# Side-chain swaps in a nanobody against an HTH hxlR-type protein

The target, an HTH hxlR-type domain-containing protein: MDPCPVSRTAGVISGKWTILLVRDLAEGRSRFCELERSLAGISPRTLSLRLRALEEEGIVERQTFPEVPPRVEYALTSKGLDLLPIIEDMRAYGLRWLGDADDCMPADVPDAAAVAG

The starting binder, a nanobody (VHH): DVQLVESGGGLVQPGGSLRLSCAASGFIDSLNVMGWFRQAPGKEREFIGAISLLYGYTYYAVSEKGRFTISRDNSKNTLYLQMNSLRPEDTAVYYCAAMLKGPGYLLTPSSWDYWGQGTLVTVSS

The two are predicted to dock like this:
């Protein structure tokens, strides 16, 4: 096991989609189709693999509700909720060094006031 | 030990607003998350939302996210639930809950270590 907590955290959030998926869950998306739409360009196979990995890490919980067909929802855990400060620091760095505009918003949110806090 | 006391419930007309409060006391340094659930007659408890006590970020699982807002008063260890555009189907007992430090599933009532007694909200004309 890598003794560096930064290195271990980097491993958990590695890849293009993982931290963006956490962001979109935090915005209130809970269904597979909602997440697929908000993460433009992600394949369903990639989305499924990322959700499973986050579930195994204890960052996301998956719940099946008894309906016909069963309704499946994804949500952040307490461990997942504590990734949000990291996401906001990534936004701040990106605004300062990597572009002039905040274009991190999901396709259906027109301004930056969507995150309560 | 931790004690949670809700207040602010009552009768409100459809379209109205109500703010619930939850005062936390005791060994609150042991807590990681606070949040709100509700239970309508004949239904299971339903997660509404939560706030990280360390970072202050909020998370909502209720489909009516734009109507409800969670906030807190840092100076008074008080959690709030602001409910707007209320409908008769929002009639329920509303519970404040808290979770100890450690991993926990926000949607799962058994993951929450402390519960208030609940406050009744009735939406009726």
């Amino acid at each position: 096991m890598d003794p560096c907590p930064v290195s271990r955290t980097a491993g958990v959030i590695s890849g293009k989609w993982t931290i963006l998926l956490v962001r979109d869950l935090a915005e209130g998306r809970s269904r597979f189709c909602e997440l697929e739409r908000s993460l433009a360009g992600i394949s369903p196979r990639t989305l499924s693999l990322r959700l499973r990995a986050l579930e195994e890490e204890g960052i996301v919980e998956r719940q099946t509700f008894p309906e016909v067909p069963p309704r499946v929802e994804y949500a952040l855990t307490s461990k997942g909720l504590d990734l949000l400060p990291i996401i906001e620091d990534m936004r701040a760095y990106g605004l300062r060094w990597l572009g002039d505009a905040d274009d991190c918003m999901p396709a259906d949110v027109p301004d930056a006031a969507a995150v309560a806090g | 030990d931790v004690q949670l006391v809700e207040s602010g419930g009552g009768l409100v007309q459809p379209g109205g607003s109500l703010r619930l409060s939850c005062a936390a006391s005791g060994f609150i340094d042991s807590l990681n998350v606070m949040g709100w659930f509700r239970q309508a007659p004949g239904k299971e408890r339903e997660f509404i939302g939560a706030i990280s006590l360390l970072y202050g970020y909020t998370y909502y699982a209720v489909s009516e996210k734009g109507r409800f807002t969670i906030s807190r008063d840092n100076s008074k260890n008080t959690l709030y639930l602001q409910m707007n555009s209320l409908r008769p189907e929002d009639t329920a007992v509303y519970y404040c809950a808290a979770m100890l430090k450690g991993p926990g599933y926000l949607l799962t009532p058994s993951s929450w270590d402390y519960w208030g007694q609940g406050t009744l909200v009735t939406v009726s004309s």

The site combines a helical stretch of the target, from S78 to E88, with strand residues including E61, Q63, A75 and L76. The nanobody's CDR2 loop lies mainly against the helix, while CDR3 meets the strands, loop residue T77 and S78. Numbering is sequential along each chain and follows no antibody scheme.

All structures and binding outcomes here come from computation, and none has been measured. Each step makes one or more swaps in the reference, meaning the best binder so far.

## Step 1: L107Y

What happens when leucine 107 in CDR3 becomes tyrosine?

The predicted effect is negative. In the reference, L107 rests against target E61, Q63 and A75, and its backbone hydrogen-bonds to E61. The variant cannot be placed reliably, so its contacts offer no explanation. The starting design remains the reference.

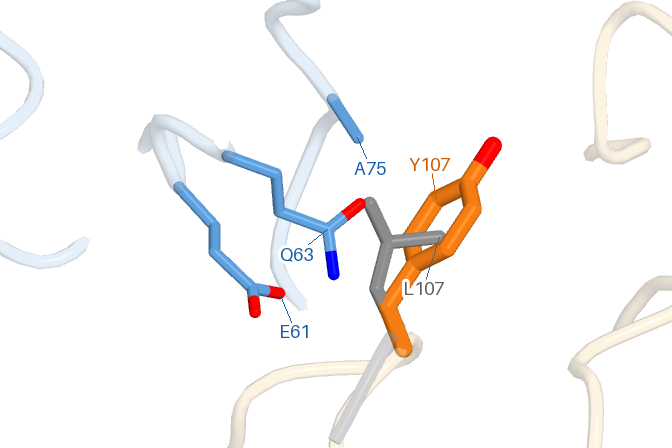
L107Y beside target E61, Q63 and A75, with the old side chain gray, the new one orange and target residues blue. Here and below, any dashes link polar atoms that lie close in one sampled model; only those that persist from model to model count as bonds in the text.

## Step 2: Y57H/T58A/L107F

How do two smaller CDR2 residues fare alongside phenylalanine in CDR3?

The combination is predicted to be tolerated, with no clear gain. H57 keeps the tyrosine's contacts with target L84 and P85 but not E88, and binder position 58 stays peripheral. F107 covers target Q63 and A75. Backbone hydrogen bonds from binder positions 106 and 107 to target E61 disappear, while binder T108 gains a bond to it, perhaps compensating. The reference is unchanged.

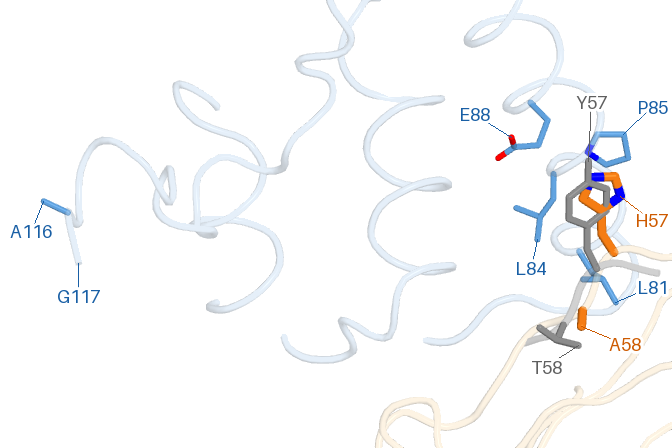
Y57H/T58A near target L81, L84, P85 and E88.

## Step 3: L100K/G104K

What follows from placing two lysines in CDR3?

The pair is strongly disfavored by the calculation and is dropped. Binder L100 has no lasting contact, whereas G104 hydrogen-bonds through its backbone to target S78. No dependable pose emerges for the variant. Glycine may allow a close approach that a side chain obstructs, although this step does not separate the swaps.

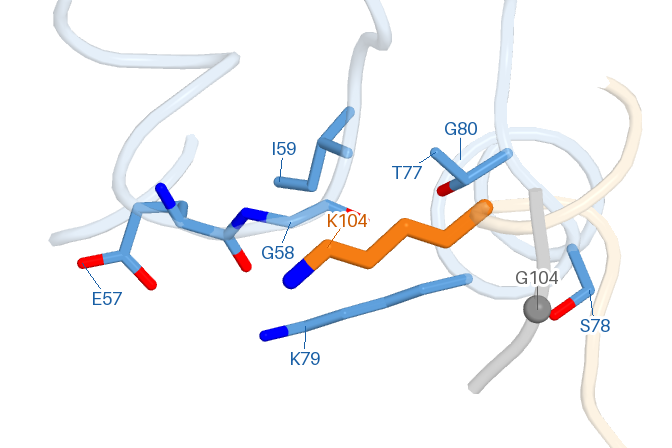
G104K laid onto the earlier pose, near target G58, T77, S78 and K79.

## Step 4: L106I

Does it matter which isomer occupies CDR3 position 106?

Isoleucine is predicted to destabilize the complex, so leucine stays. L106 fits against target L76, T77 and S78, with a backbone hydrogen bond to E61. The variant's placement is uncertain. Isoleucine branches closer to the backbone, which could disturb this fit despite its similar hydrophobicity.

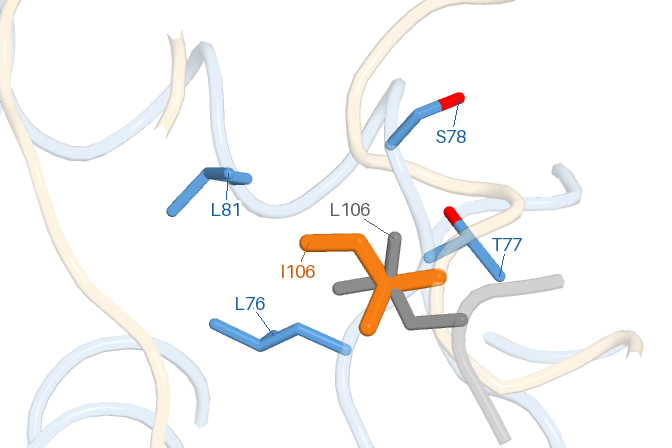
L106I superimposed on the earlier pose, with target L76, T77, S78 and L81.

## Step 5: T58L/L107N

What comes of adding a leucine to CDR2 while trading one in CDR3 for asparagine?

The modelled interface deteriorates, and neither swap is kept. Binder T58 only grazes target L81 and L84, while L107 lies on the strands at E61, Q63 and A75. With no trustworthy arrangement for the variant, the cost cannot be assigned to either swap.

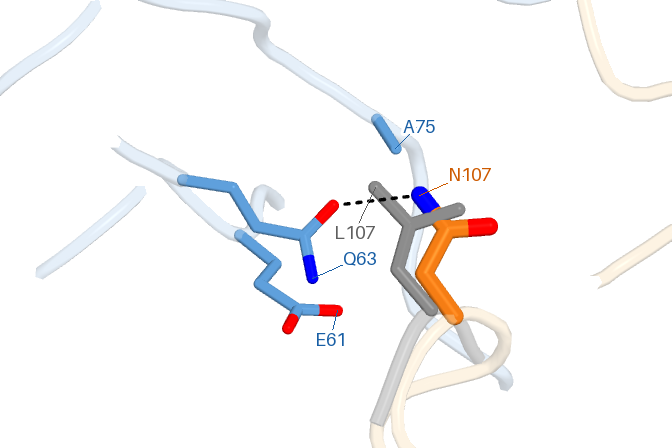
L107N with target E61, Q63 and A75.

## Step 6: Y55W/G104Y

How does the complex respond to tryptophan in CDR2 and tyrosine in CDR3?

These swaps are predicted to be severely damaging, and the reference stands. Binder Y55 leans on target D82 and P85, and the G104 backbone bonds to target S78. The variant finds no convincing pose. Crowding at the former glycine is plausible, but the tryptophan may also contribute.

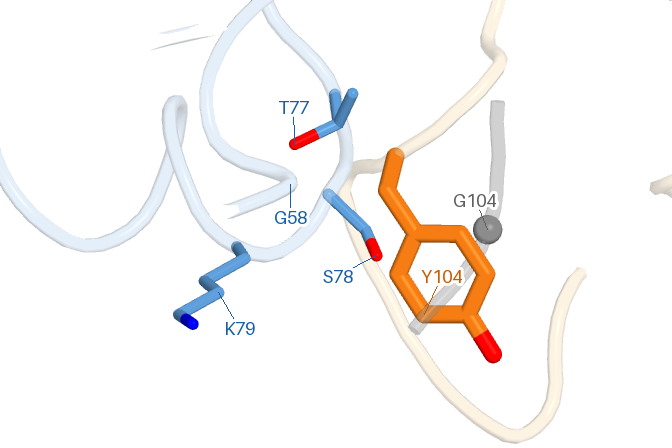
G104Y overlaid on the earlier pose, beside target G58, T77, S78 and K79.

## Step 7: P103V

What does valine do in place of the CDR3 proline at 103?

The modelled interface improves. Proline only brushes target S78, whereas valine settles against target G58 and K79. Its branched hydrocarbon probably suits the exposed glycine backbone and the nonpolar stem of the lysine, and removing the proline ring may also let the loop adjust. P103V enters the reference.

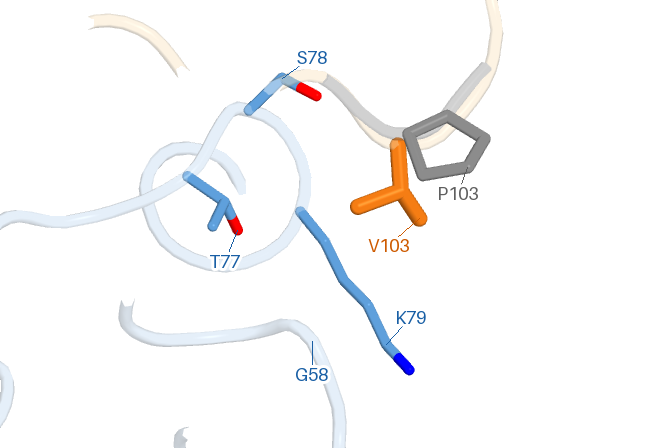
P103V among target G58, T77, S78 and K79.

## Step 8: G104L

What if glycine 104 alone changes, to leucine?

The predicted effect is strongly negative, and glycine is retained. Its backbone hydrogen-bonds to target S78, while the leucine variant has no well-defined placement. This isolates the position shared by steps 3 and 6. Charged, aromatic and aliphatic replacements all accompany large losses, suggesting that the loop needs glycine's small size or backbone freedom.

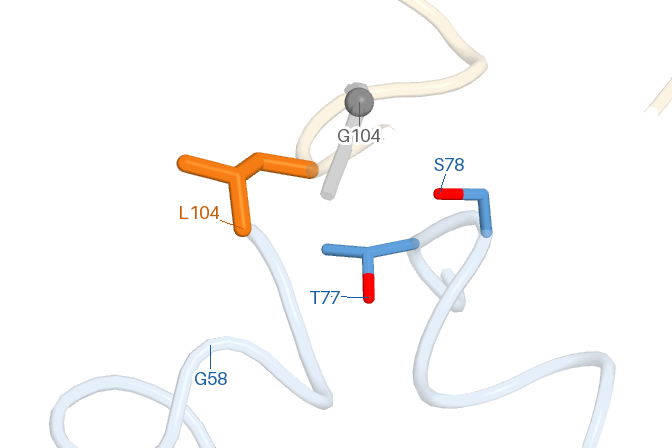
G104L laid onto the earlier pose, next to target G58, T77 and S78.

## Step 9: Y57I/L107N

How does isoleucine in CDR2 combine with asparagine in CDR3?

The calculation disfavors the pair, which is set aside. I57 still touches target L84 and P85 but misses E88, and N107 scarcely reaches the strand surface that leucine covers. Hydrogen bonds from binder L106 to target E61 and from binder T108 to target Q63 also vanish. Thinner contact in either loop could be responsible.

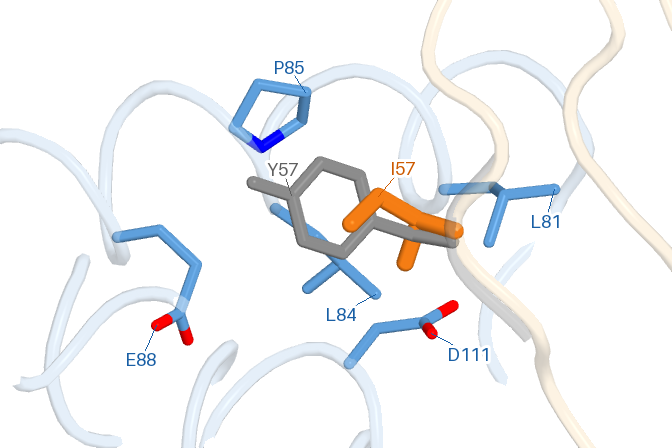
Y57I facing target L81, L84, P85 and E88.

## Step 10: Y55N/Y57F

What results when two CDR2 tyrosines become asparagine and phenylalanine?

Together they are predicted to stabilize the complex. Where Y55 simply rests on target D82, N55 hydrogen-bonds to it and still touches P85. F57 preserves the ring's contacts with target L84, P85 and E88 and adds P110. An amide beside the acid and a nonpolar ring over leucine and proline seem well matched, though neither swap earns the credit alone. Both join the reference.

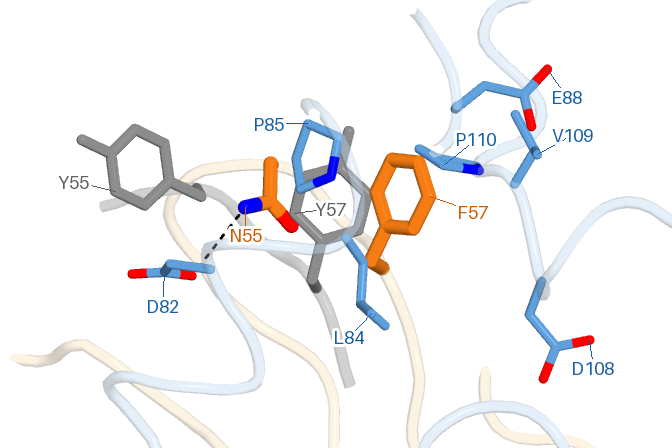
Y55N/Y57F with target D82, L84, P85, E88 and P110.

## Step 11: S52H/L54R

What is the effect of bringing histidine and arginine into CDR2?

The change is predicted to be damaging and is not adopted. Like serine, H52 contacts target L81 and hydrogen-bonds to D82. R54 adds a salt bridge to that aspartate, which L54 hardly reaches. These contacts do not explain the loss, though crowding or the cost of stripping water from charged groups might.

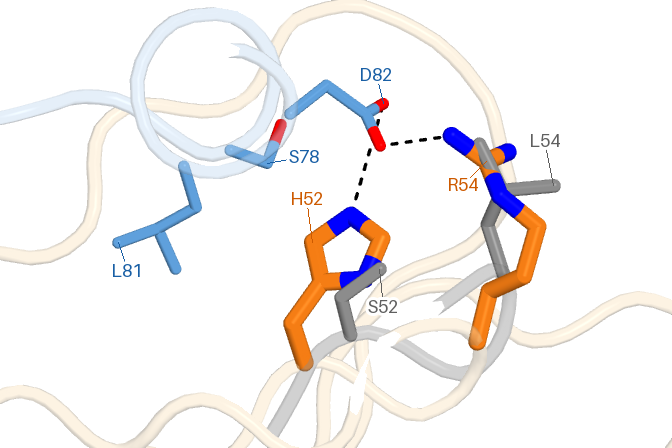
S52H/L54R around target S78, L81 and D82.

## Step 12: L54A

Does trimming CDR2 leucine 54 to alanine make a difference?

The predicted effect is neutral. Leucine only skims target D82, and alanine makes no persistent contact, so there is apparently little to lose by shortening this side chain. The reference keeps L54.

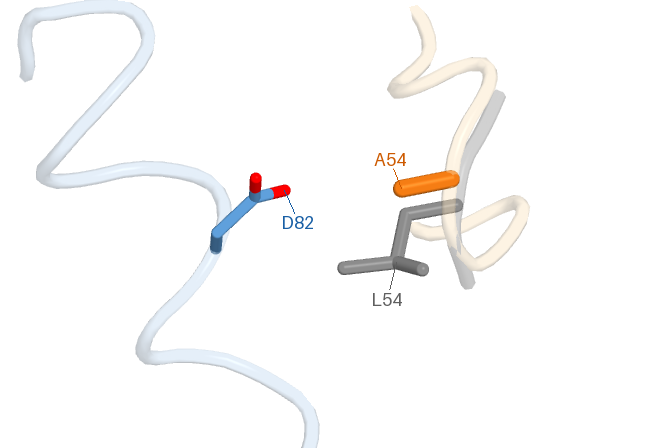
L54A near target D82.

## Step 13: L107R

How does a positive charge fare at CDR3 position 107?

Arginine is predicted to be tolerated, leaving the reference as it is. It keeps the backbone hydrogen bond to target E61 and the contact with A75, while trading leucine's contact with Q63 for a salt bridge to E73. Surface salt bridges compete with water, which may be why the trade comes out even.

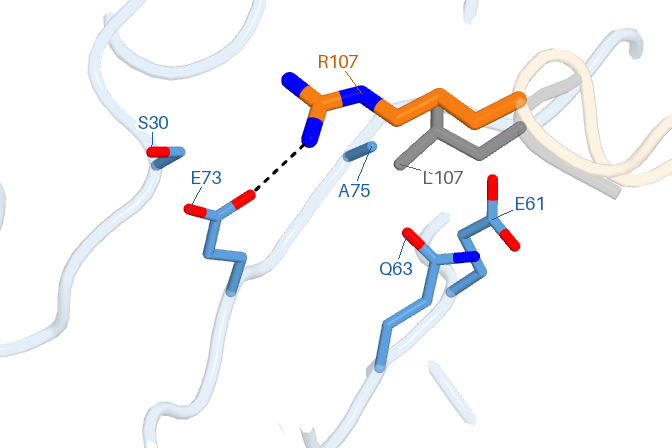
L107R alongside target E61, Q63, E73 and A75.

## Step 14: V103I

What does an extra carbon do at CDR3 position 103?

The calculation shows no clear preference, and valine stays. Isoleucine maintains the contact with target K79 but lacks valine's contact with G58. Either branched side chain seems adequate here, and the added bulk brings no evident benefit.

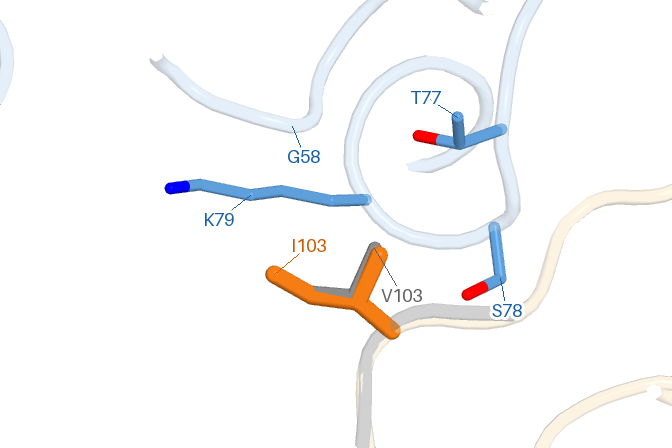
V103I beside target G58, T77, S78 and K79.

## Step 15: T58V/L107N

What happens when asparagine 107 is paired with valine at CDR2 position 58?

The predicted effect is about neutral, and the swaps are not carried forward. V58, like threonine, sits at the fringe of target L81 and L84. N107 largely withdraws from target Q63 and A75, and binder positions 106 and 107 lose their backbone bonds to target E61. The contacts leave unexplained why this costs so little. Steps 5 and 9 also include L107N, so partner swaps or the changed reference may matter.

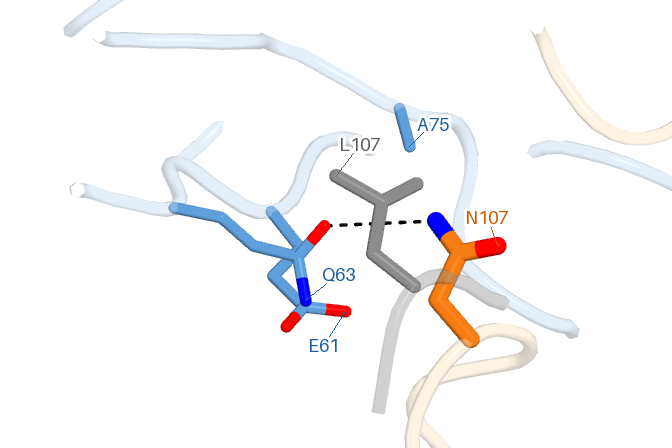
L107N opposite target E61, Q63 and A75.

## Step 16: F57T

What if the ring at CDR2 position 57 gives way to threonine?

The modelled interface deteriorates, so F57 remains. Threonine touches target L81 and L84 but gives up P85, E88 and P110, and binder V33 loses contact with target S78. A flat ring probably spans this helix surface better than a short branched side chain. That fits the histidine of step 2 and the isoleucine of step 9, although both come with other swaps.

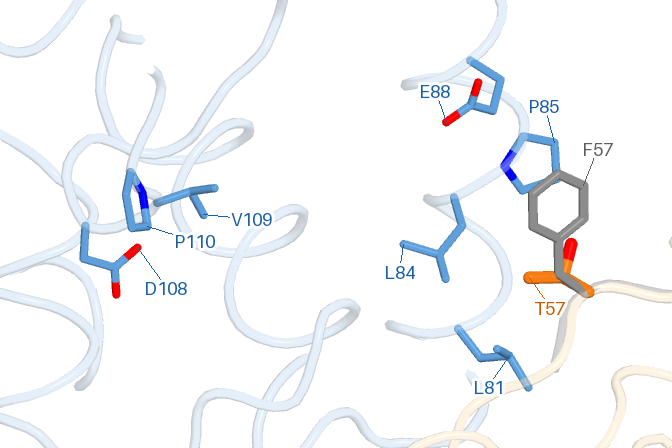
F57T with target L81, L84, P85, E88 and P110.

## Step 17: N55W/L107G

How does enlarging a CDR2 side chain while removing one in CDR3 turn out?

The pair is predicted to destabilize the complex greatly and is discarded. It removes the amide that bonds to target D82 and the leucine that covers target Q63 and A75, and no credible pose results. Tryptophan may be too bulky, or glycine may loosen CDR3, but the two effects cannot be separated.

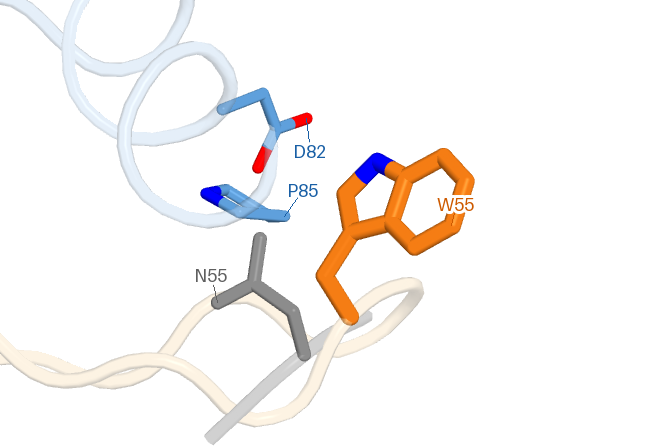
N55W next to target D82 and P85.

## Step 18: Y59L/Y105S/L107R

What comes of replacing a tyrosine in each of CDR2 and CDR3 while revisiting arginine 107?

The trio is favored by the calculation and becomes the reference. L59 touches target L76, giving up the tyrosine's hydrogen bond there and its contacts with A26 and A75. S105 hydrogen-bonds to target E61, replacing a ring that lies on E61 and T77. R107 forms a salt bridge with target E73 and still meets A75.

Binder L106 shifts from target L76 to L81, and the backbone bonds to E61 are lost. Since L107R alone makes little difference, the gain probably involves one or both tyrosine swaps, possibly in concert with arginine.

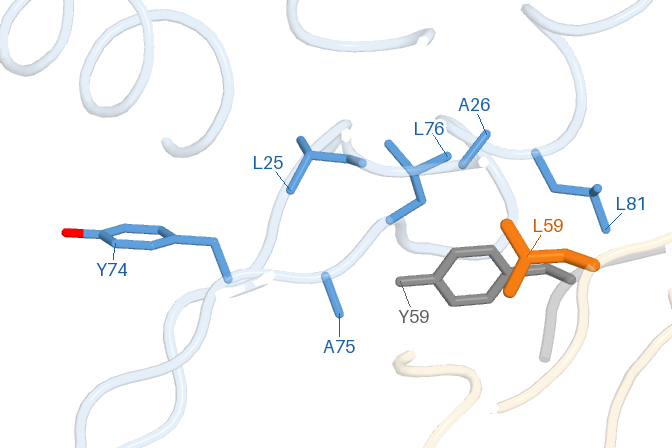
Y59L among target A26, A75, L76 and L81.

## What this target wants from a binder

The best design overall carries Y55N/Y57F/Y59L/P103V/Y105S/L107R. The calculation favors it over the start by a large margin, with moderate confidence in its modelled interface.

Its sequence: DVQLVESGGGLVQPGGSLRLSCAASGFIDSLNVMGWFRQAPGKEREFIGAISLLNGFTLYAVSEKGRFTISRDNSKNTLYLQMNSLRPEDTAVYYCAAMLKGVGSLRTPSSWDYWGQGTLVTVSS

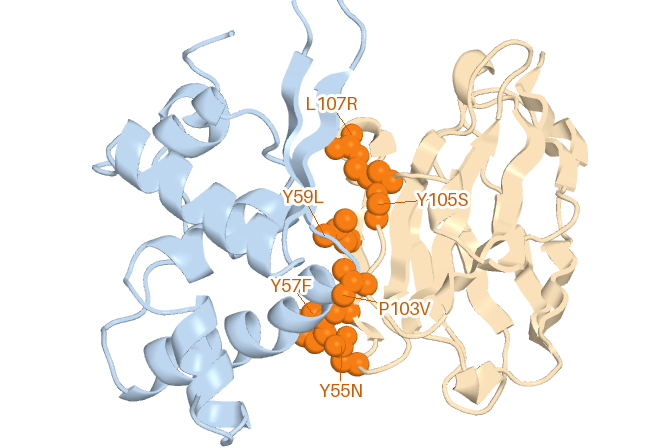
The whole final complex, with the target pale blue, the binder pale orange and side chains that differ from the start as orange spheres.

Around target S78, the predictions favor close backbone contact from CDR3, with glycine at binder position 104. They prefer valine or isoleucine at 103, against target K79, and leucine at 106, against target T77, S78 and L81.

Along the helix, they favor small polar binder residues, S52 and N55, hydrogen-bonding to target D82, and a ring at binder position 57 over target L84, P85 and E88. On the strands, the favored set is binder L59 against target L76, S105 bonded to target E61 and R107 paired with target E73, a benefit seen only in combination. Binder T108 supplies a hydrogen bond to target Q63, while binder positions 54 and 58 contribute little contact.

The predictions argue most strongly against replacing binder G104. They also disfavor isoleucine at 106, tyrosine at 107, threonine at 57, S52H/L54R and both combinations containing tryptophan at 55. An added salt bridge does not by itself ensure a better modelled interface at this site.